Mutating a nanobody against a polyhydroxyalkanoic acid system family protein from Hyphomicrobiales

Target sequence: MTDANPALIVLIPHNLGKAEANRRIRSGLERVKDSFAGKLSVIDEAWTEDRLEFRVAILGQAASGAIDIAEDNVRLAVQLPRLLMMLASKARALVERQGRIMLEKK

Starting nanobody, numbered sequentially along its chain: EVQLVESGGGLVQTGDSLRLSCAASGSTGGFAVMAWFRQAPGKQRELVARVSFSGSTEYADFAKVRFTISRDTAKQTVYLQMSSLRPEDTAVYYCAVYRGRGIYWGQGTQVTVSS

A model of the two together, with the target as the first chain:
């Protein structure tokens, strides 16, 4: 499935290293799935070591993307469906906030 | 549950080519990361190549030049084209599928490269 819409890209710096960031992102995403049940559902996901690829439904609209976990940052890229593009700035802010919470020192 | 059926292994000579294939079934949606690993006698299982759903590929250093991973998403099938085979490529080759937090493994197919 190829979307023509531009990707929403969010980069969240951290100084945790890959292993700790990976652990926090994996557990934090489970909490996000629970917190947004009903609005967000996972169609497919696959973790490799430091990368998650996913397809989700947001308010009934399909979106696909990936999370890459690096030594000093976490990068989210998601292609939003056209109907959700008008919410992109709010989605960016929410993702940045949730990502900072997950990756915050101590 | 994901079921994996590998094929294409065998005995070949140094310099030969061989194509492995692996069909995954039992998955829904067809969205998966697929890979080939290998394990030589007395060694640890190691990644050979991995292909994401989007088609992005990753190769172990020993495979970058001589091996090509590809997939047919509609059939949920992954291929490994191996060229210029050498005796050190002798191993059991395993198909792997990443789904969720898990990895599903095939039974493996033997590749033996003689001098």
């Amino acid at each position: 499935m190829t979307d023509a819409n531009p990707a929403l890209i969010v980069l969240i710096p951290h100084n945790l290293g890959k292993a700790e960031a990976n652990r926090r992102i994996r557990s934090g995403l489970e909490r996000v799935k629970d917190s947004f049940a009903g609005k967000l559902s996972v169609i497919d996901e696959a973790w490799t070591e430091d990368r998650l690829e996913f397809r989700v439904a947001i308010l009934g609209q399909a979106a696909s993307g990936a999370i890459d976990i690096a030594e000093d940052n976490v990068r989210l890229a998601v292609q939003l469906p056209r109907l959700l593009m008008m919410l992109a700035s709010k989605a960016r802010a929410l993702v940045e906030r949730q990502g900072r919470i997950m990756l915050e020192k101590k | 549950e994901v079921q994996l059926v590998e094929s294409g292994g065998g005995l070949v000579q140094t310099g030969d080519s061989l194509r492995l294939s692996c069909a995954a079934s039992g998955s829904t949606g067809g969205f998966a990361v697929m890979a080939w690993f290998r394990q030589a006698p007395g060694k640890q299982r190691e990644l050979v190549a991995r292909v994401s759903f989007s088609g992005s590929t990753e190769y172990a250093d020993f495979a970058k030049v001589r091996f090509t991973i590809s997939r047919d998403t509609a059939k949920q099938t992954v291929y490994l084209q191996m060229s210029s085979l050498r005796p050190e490529d002798t191993a059991v080759y395993y198909c792997a599928v990443y789904r969720g937090r898990g990895i599903y493994w095939g039974q493996g197919t033997q590749v033996t490269v003689s001098s």

None of these binders has been made or tested, and all structures and binding effects are computed predictions.

Trial 1. What does F31I/R99N do to the starting nanobody? Result: The variant is expected to be a much weaker binder, and it cannot be placed reliably on the target. F31 in CDR1 rests against the target's strand residues D44, E53, F54 and R55, while R99 in CDR3 grazes D44, E45 and A46. Losing a broad ring or a positive charge near acidic residues could each be costly, and this trial cannot separate them.

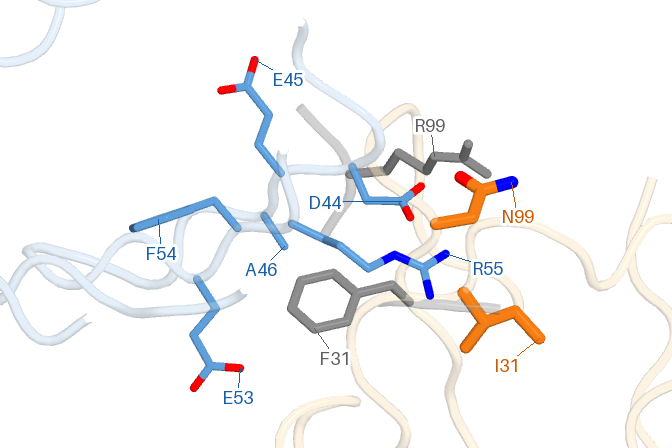
F31I/R99N near target D44, E45, A46, E53, F54 and R55, with old side chains in gray, new ones in orange and target residues in blue. Dashes in these pictures mark polar contacts in a single prediction; a bond that most other predictions lack is treated as absent in the text.

Trial 2. How does the starting design respond to F53W/G100A? Result: The pair is predicted to destabilize the complex greatly, leaving its geometry uncertain. F53 in CDR2 only brushes target E53 and R55, but G100 in CDR3 forms backbone-to-backbone hydrogen bonds with target E45 and W47. Such close pairing may leave little room for a side chain, although the bulkier tryptophan could also be responsible.

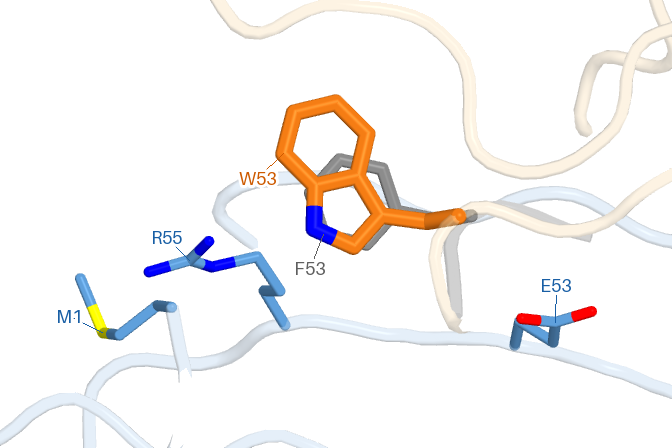
F53W laid onto the earlier pose, with target M1, E53 and R55.

Trial 3. What if the starting design receives F53Y alone? Result: It is predicted to bind worse. Y53 lies against target R55 and hydrogen-bonds to it, and the nanobody shifts, bringing its A32 against target D44 and E45. However, binder F31 leaves R55, and binder R101 loses its hydrogen bond to the backbone of target R26 and its salt bridge with target E30. These losses apparently outweigh the gains.

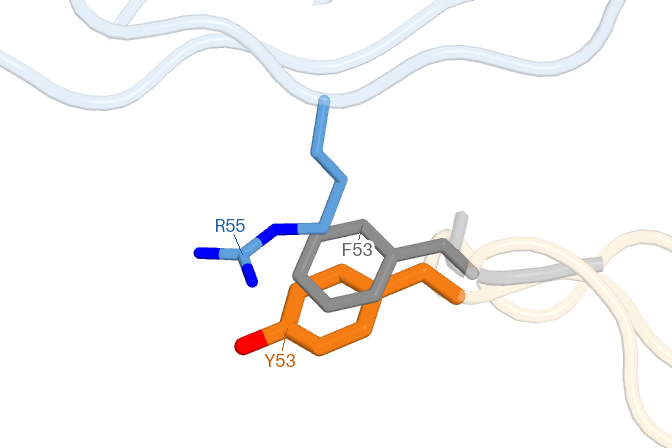
F53Y beside target R55, with the old binder laid onto the new pose.

Trial 4. What is the effect of R50T in CDR2? Result: This mutation is expected to hurt badly, and no dependable binding arrangement emerges. R50 lies along target T48 and forms a salt bridge with the loop residue E49. Threonine is short and neutral, so it probably supplies neither the reach nor the charge this site favors.

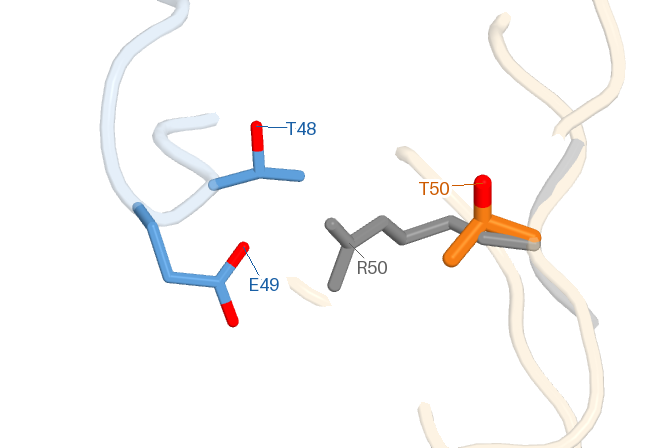
R50T laid onto the earlier pose, with target T48 and E49.

Trial 5. How does G29F/A32L in CDR1 compare with the starting design? Result: The variant is expected to be a much stronger binder and becomes the best design so far. Neither original residue keeps steady contact with the target. Now F29 rests against target I43 and R55, and L32 nestles among target D44, E45, A46, E53, F54 and R55. The pose shifts, and the backbones of binder F29 and G30 hydrogen-bond to R55. Binder F31 gives up R55, and V33 moves from target A46 to E53. The larger hydrophobic side chains probably cover underused strand surface, though the credit belongs to the pair. Both are carried forward.

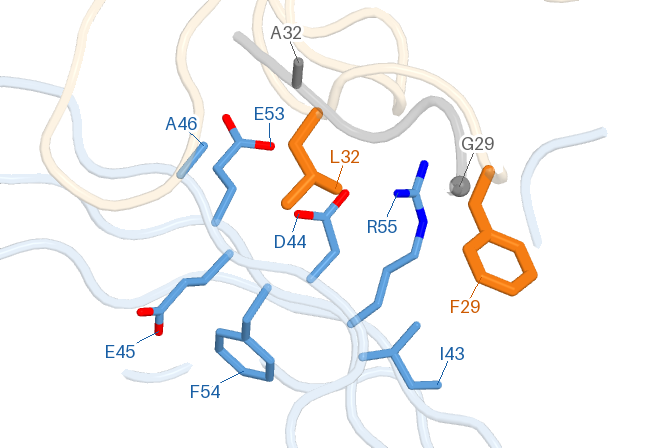
G29F/A32L with target I43, D44, E45, A46, E53, F54 and R55.

Trial 6. What happens when L32M is added to the G29F/A32L design? Result: Binding is predicted to be far worse. M32 holds none of leucine's strand contacts steadily. Binder F29 also loses target I43, and both F29 and G30 lose their backbone hydrogen bonds to target R55. Hydrophobicity alone seems insufficient: branched leucine may anchor the loop in a way that flexible methionine cannot.

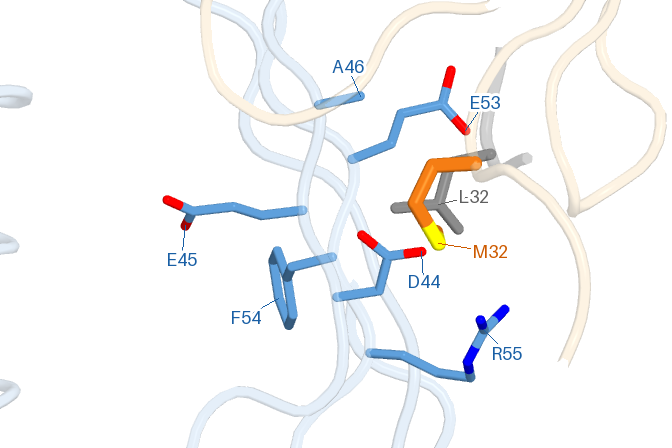
L32M with target D44, E45, A46, E53, F54 and R55.

Trial 7. How does the best design so far fare with F53W/G100D? Result: These mutations are predicted to destabilize the complex severely. W53 gains a hydrogen bond to target E53 and contact with target S64, and binder R101 settles against target E45. D100 keeps the backbone pairing with E45, but loses that with target W47 and puts a negative charge near target D44. Binder F29 also loses its hydrogen bond to target R55. Repulsion and lost hydrogen bonds are plausible causes, though neither mutation is isolated.

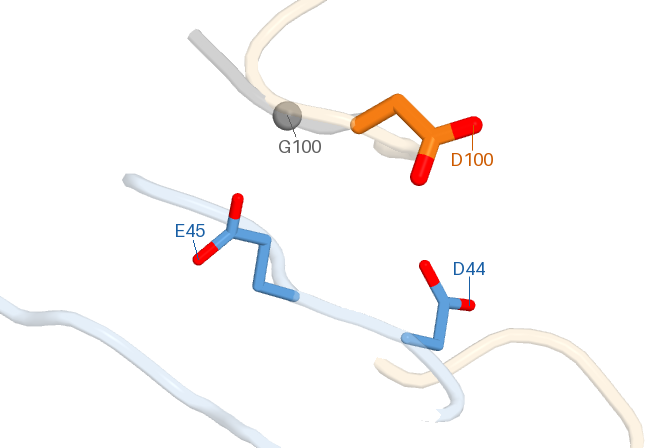
G100D with target D44 and E45.

Trial 8. What follows from R50I/G100D? Result: A much weaker binder is expected, with no trustworthy placement on the target. Isoleucine cannot reproduce R50's salt bridge to target E49, and aspartate brings a negative charge to the position that pairs with target E45 and W47. Either could account for the decline.

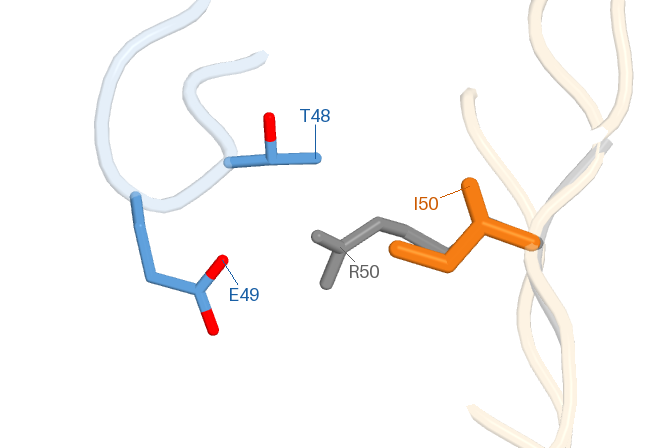
R50I laid onto the earlier pose, with target T48 and E49.

Trial 9. What does G30W/Y98F do? Result: The combination is expected to hurt greatly, and the model cannot settle on how the partners meet. G30 in CDR1 hydrogen-bonds through its backbone to target R55, and a large indole may disturb that approach. Y98 in CDR3 leans on target T48, and phenylalanine keeps its ring but drops its hydroxyl. Their separate effects are unknown.

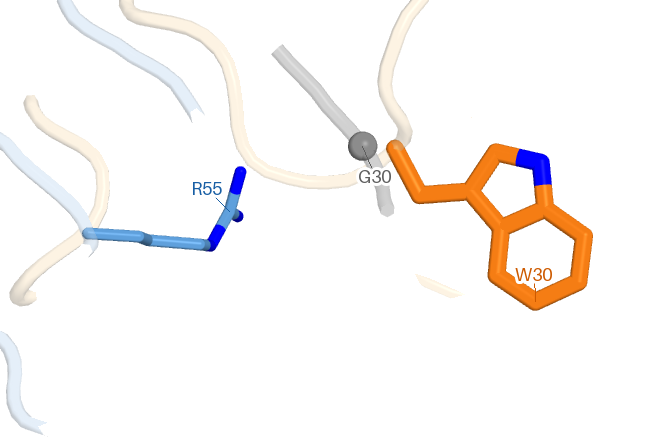
G30W laid onto the earlier pose, with target R55.

Trial 10. How does R50L/F53M in CDR2 affect binding? Result: The nanobody is predicted to bind far worse, and its position becomes uncertain. Leucine might cover target T48, as R50 does, but has no charge to offer target E49. This agrees with the R50T trial, although replacing F53, which lightly touches target E53 and R55, may contribute.

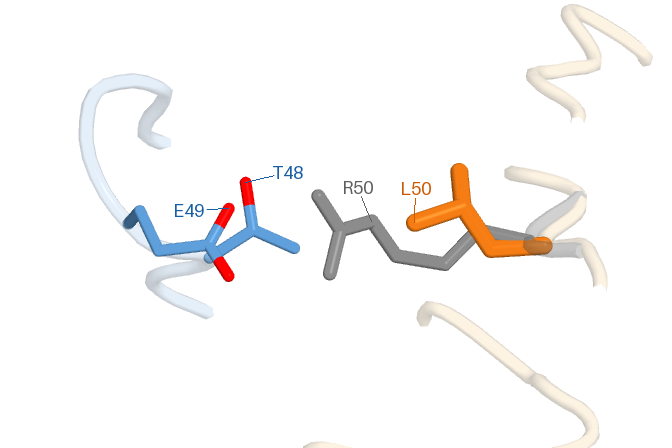
R50L laid onto the earlier pose, with target T48 and E49.

Trial 11. What does G100T do on its own? Result: It is expected to make a weaker binder. T100 keeps the backbone hydrogen bond to target E45 and adds contact with that residue, but the bond to target W47 disappears. Binder R101 no longer sits near the like-charged target R26, yet this does not compensate. Glycine's small size or backbone freedom probably allows the fuller pairing.

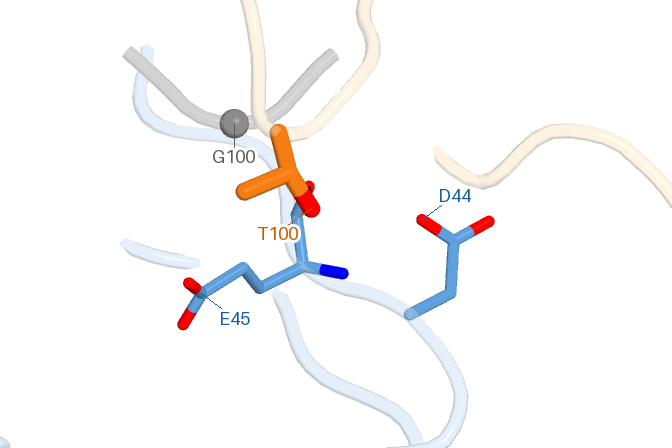
G100T with target D44 and E45.

Trial 12. What is the outcome of R50Q/F53L? Result: A large destabilization of the complex is predicted, with no reliable bound arrangement. Glutamine is polar and fairly long, but cannot replace R50's salt bridge with target E49. Leucine also removes the F53 ring near target E53 and R55, so the case for charge at binder position 50 is suggestive rather than settled.

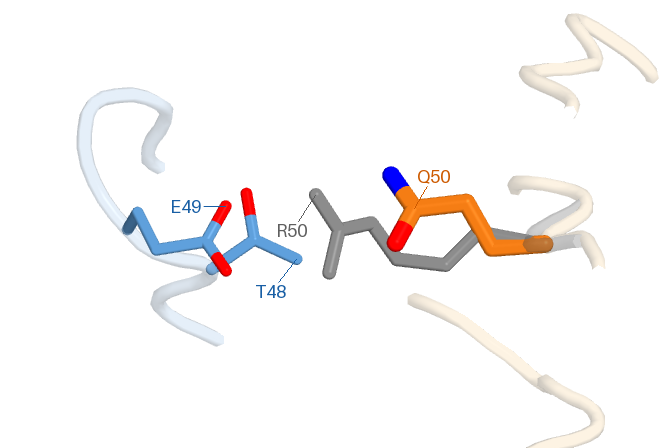
R50Q laid onto the earlier pose, with target T48 and E49.

Trial 13. How does G100F alone compare with the best design so far? Result: It is predicted to bind much worse, and its placement is in doubt. A bulky ring probably obstructs the close backbone pairing that G100 makes with target E45 and W47. The penalty exceeds that of threonine, consistent with limited room here.

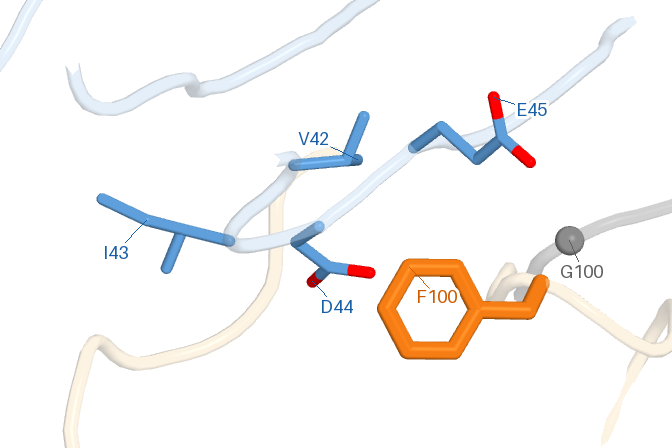
G100F with target V42, I43, D44 and E45.

Trial 14. What about S27G in CDR1? Result: The mutation is expected to hurt. Binder S27 only skims target D44, and glycine makes no lasting contact. Nearby, binder F29 stops resting against target R55. A more flexible loop may position F29 less well, which would explain why so marginal a contact residue matters.

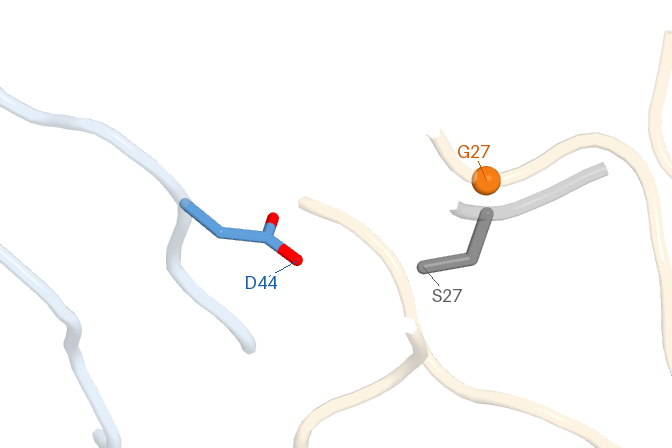
S27G with target D44.

Trial 15. What does Y98Q/G100F in CDR3 bring? Result: The variant is expected to be a far weaker binder, and no convincing complex is modelled. Glutamine removes the ring that meets target T48, while phenylalanine replaces the glycine paired with target E45 and W47. G100F carries a large penalty by itself, so little can be learned about Y98Q.

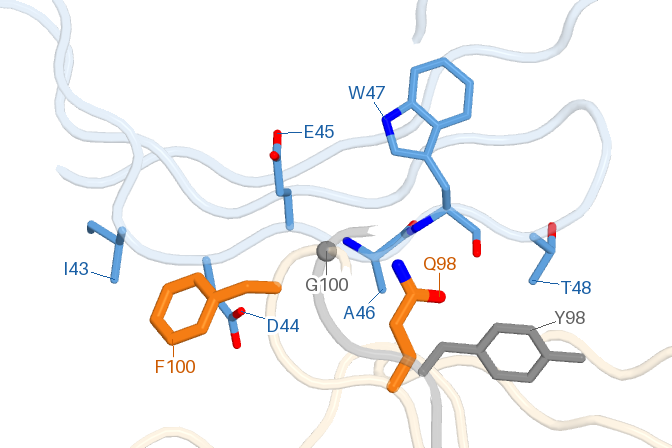
Y98Q/G100F laid onto the earlier pose, with target I43, D44, E45, A46, W47 and T48.

Trial 16. How does the complex respond to G30N/G102S? Result: It is predicted to be strongly destabilized. N30 retains the backbone hydrogen bond to target R55, but neighboring F29 loses both its hydrogen bond and its packing there. Position 102 in CDR3 has no steady target contact before or after. Replacing G30 may reshape CDR1, though an indirect effect of G102S remains possible.

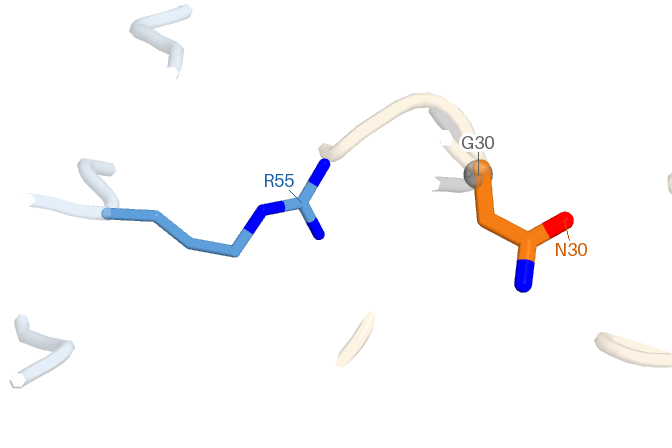
G30N with target R55.

Trial 17. What happens with S52D/R101G? Result: This variant is predicted to bind worse. S52 in CDR2 just reaches target E53, and D52 presses a like charge against it. G101 removes the positive charge near target R26 but makes only faint contact, with target E45. Binder V33 shifts from target E53 to A46. The new repulsion may outweigh the one relieved, but the mutations are not separated.

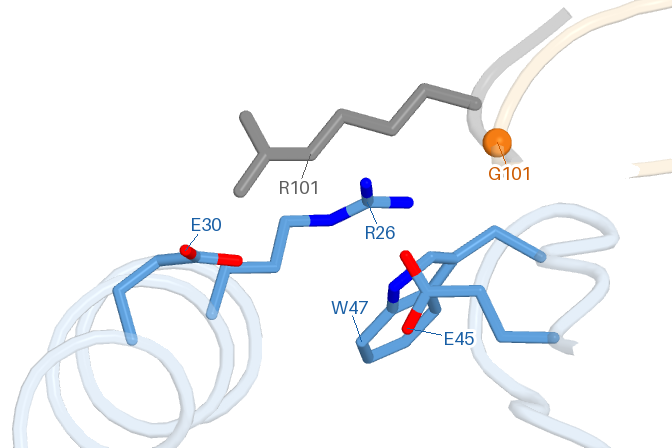
R101G with target R26, E30, E45 and W47.

Trial 18. What is the effect of S52R? Result: It is predicted to stabilize the complex and is carried forward. Where serine hardly meets target E53, R52 forms a salt bridge with it, hydrogen-bonds to target T48 and lies against both. These gains appear to outweigh the nearby positive charge of target R51 and the loss of binder V33's contact with E53. A preference for positive charge here also fits the aspartate variant.

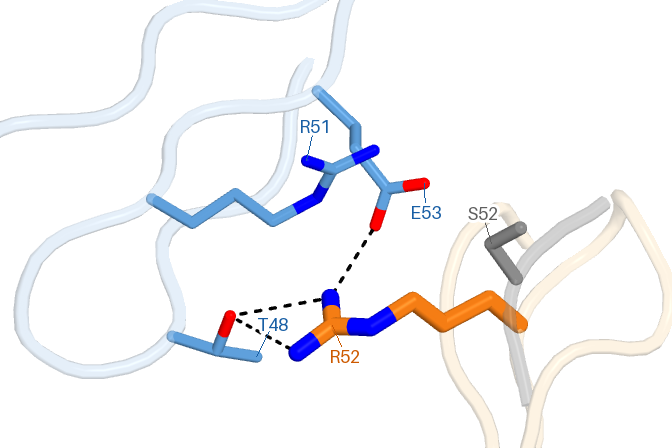
S52R with target T48, R51 and E53.

The best design overall carries G29F/A32L/S52R. It is predicted to bind far better than the starting nanobody, with moderate confidence in the modelled interface.

Final sequence: EVQLVESGGGLVQTGDSLRLSCAASGSTFGFLVMAWFRQAPGKQRELVARVRFSGSTEYADFAKVRFTISRDTAKQTVYLQMSSLRPEDTAVYYCAVYRGRGIYWGQGTQVTVSS

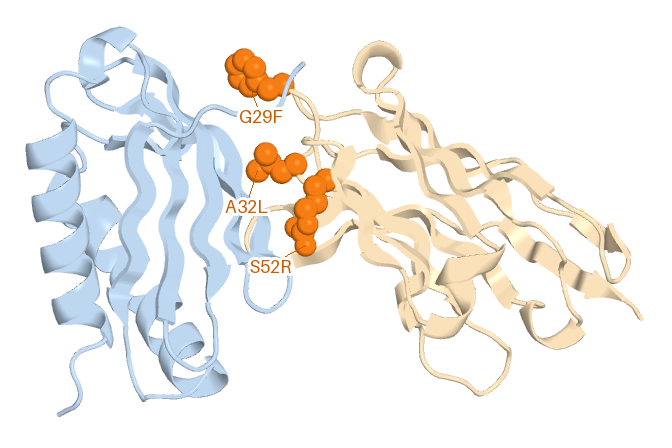
The final complex, with the target in pale blue, the binder in pale orange and the side chains that differ from the start as orange spheres.

For this target, the predictions favor a binder that covers the strand surface from I43 to T48 and from E53 to R55. In CDR1, that means aromatic F29 against target I43 and R55, together with branched, hydrophobic L32 across both strands. In CDR2, they favor long, positive side chains: R50 for target E49, and R52 for target E53 and T48. In CDR3, they favor glycine at position 100, whose backbone pairs with target E45 and W47. Binder V33 and Y98 add contact with target T48, and R101 reaches the backbone of target R26 in the helix, though their individual contributions are untested.

The predictions argue against methionine at binder position 32, neutral replacements for R50, side chains at position 100 and the mutations S27G and F53Y. Replacing G30 or placing aspartate next to the target's acidic residues also looks unfavorable, although that evidence comes only from paired mutations.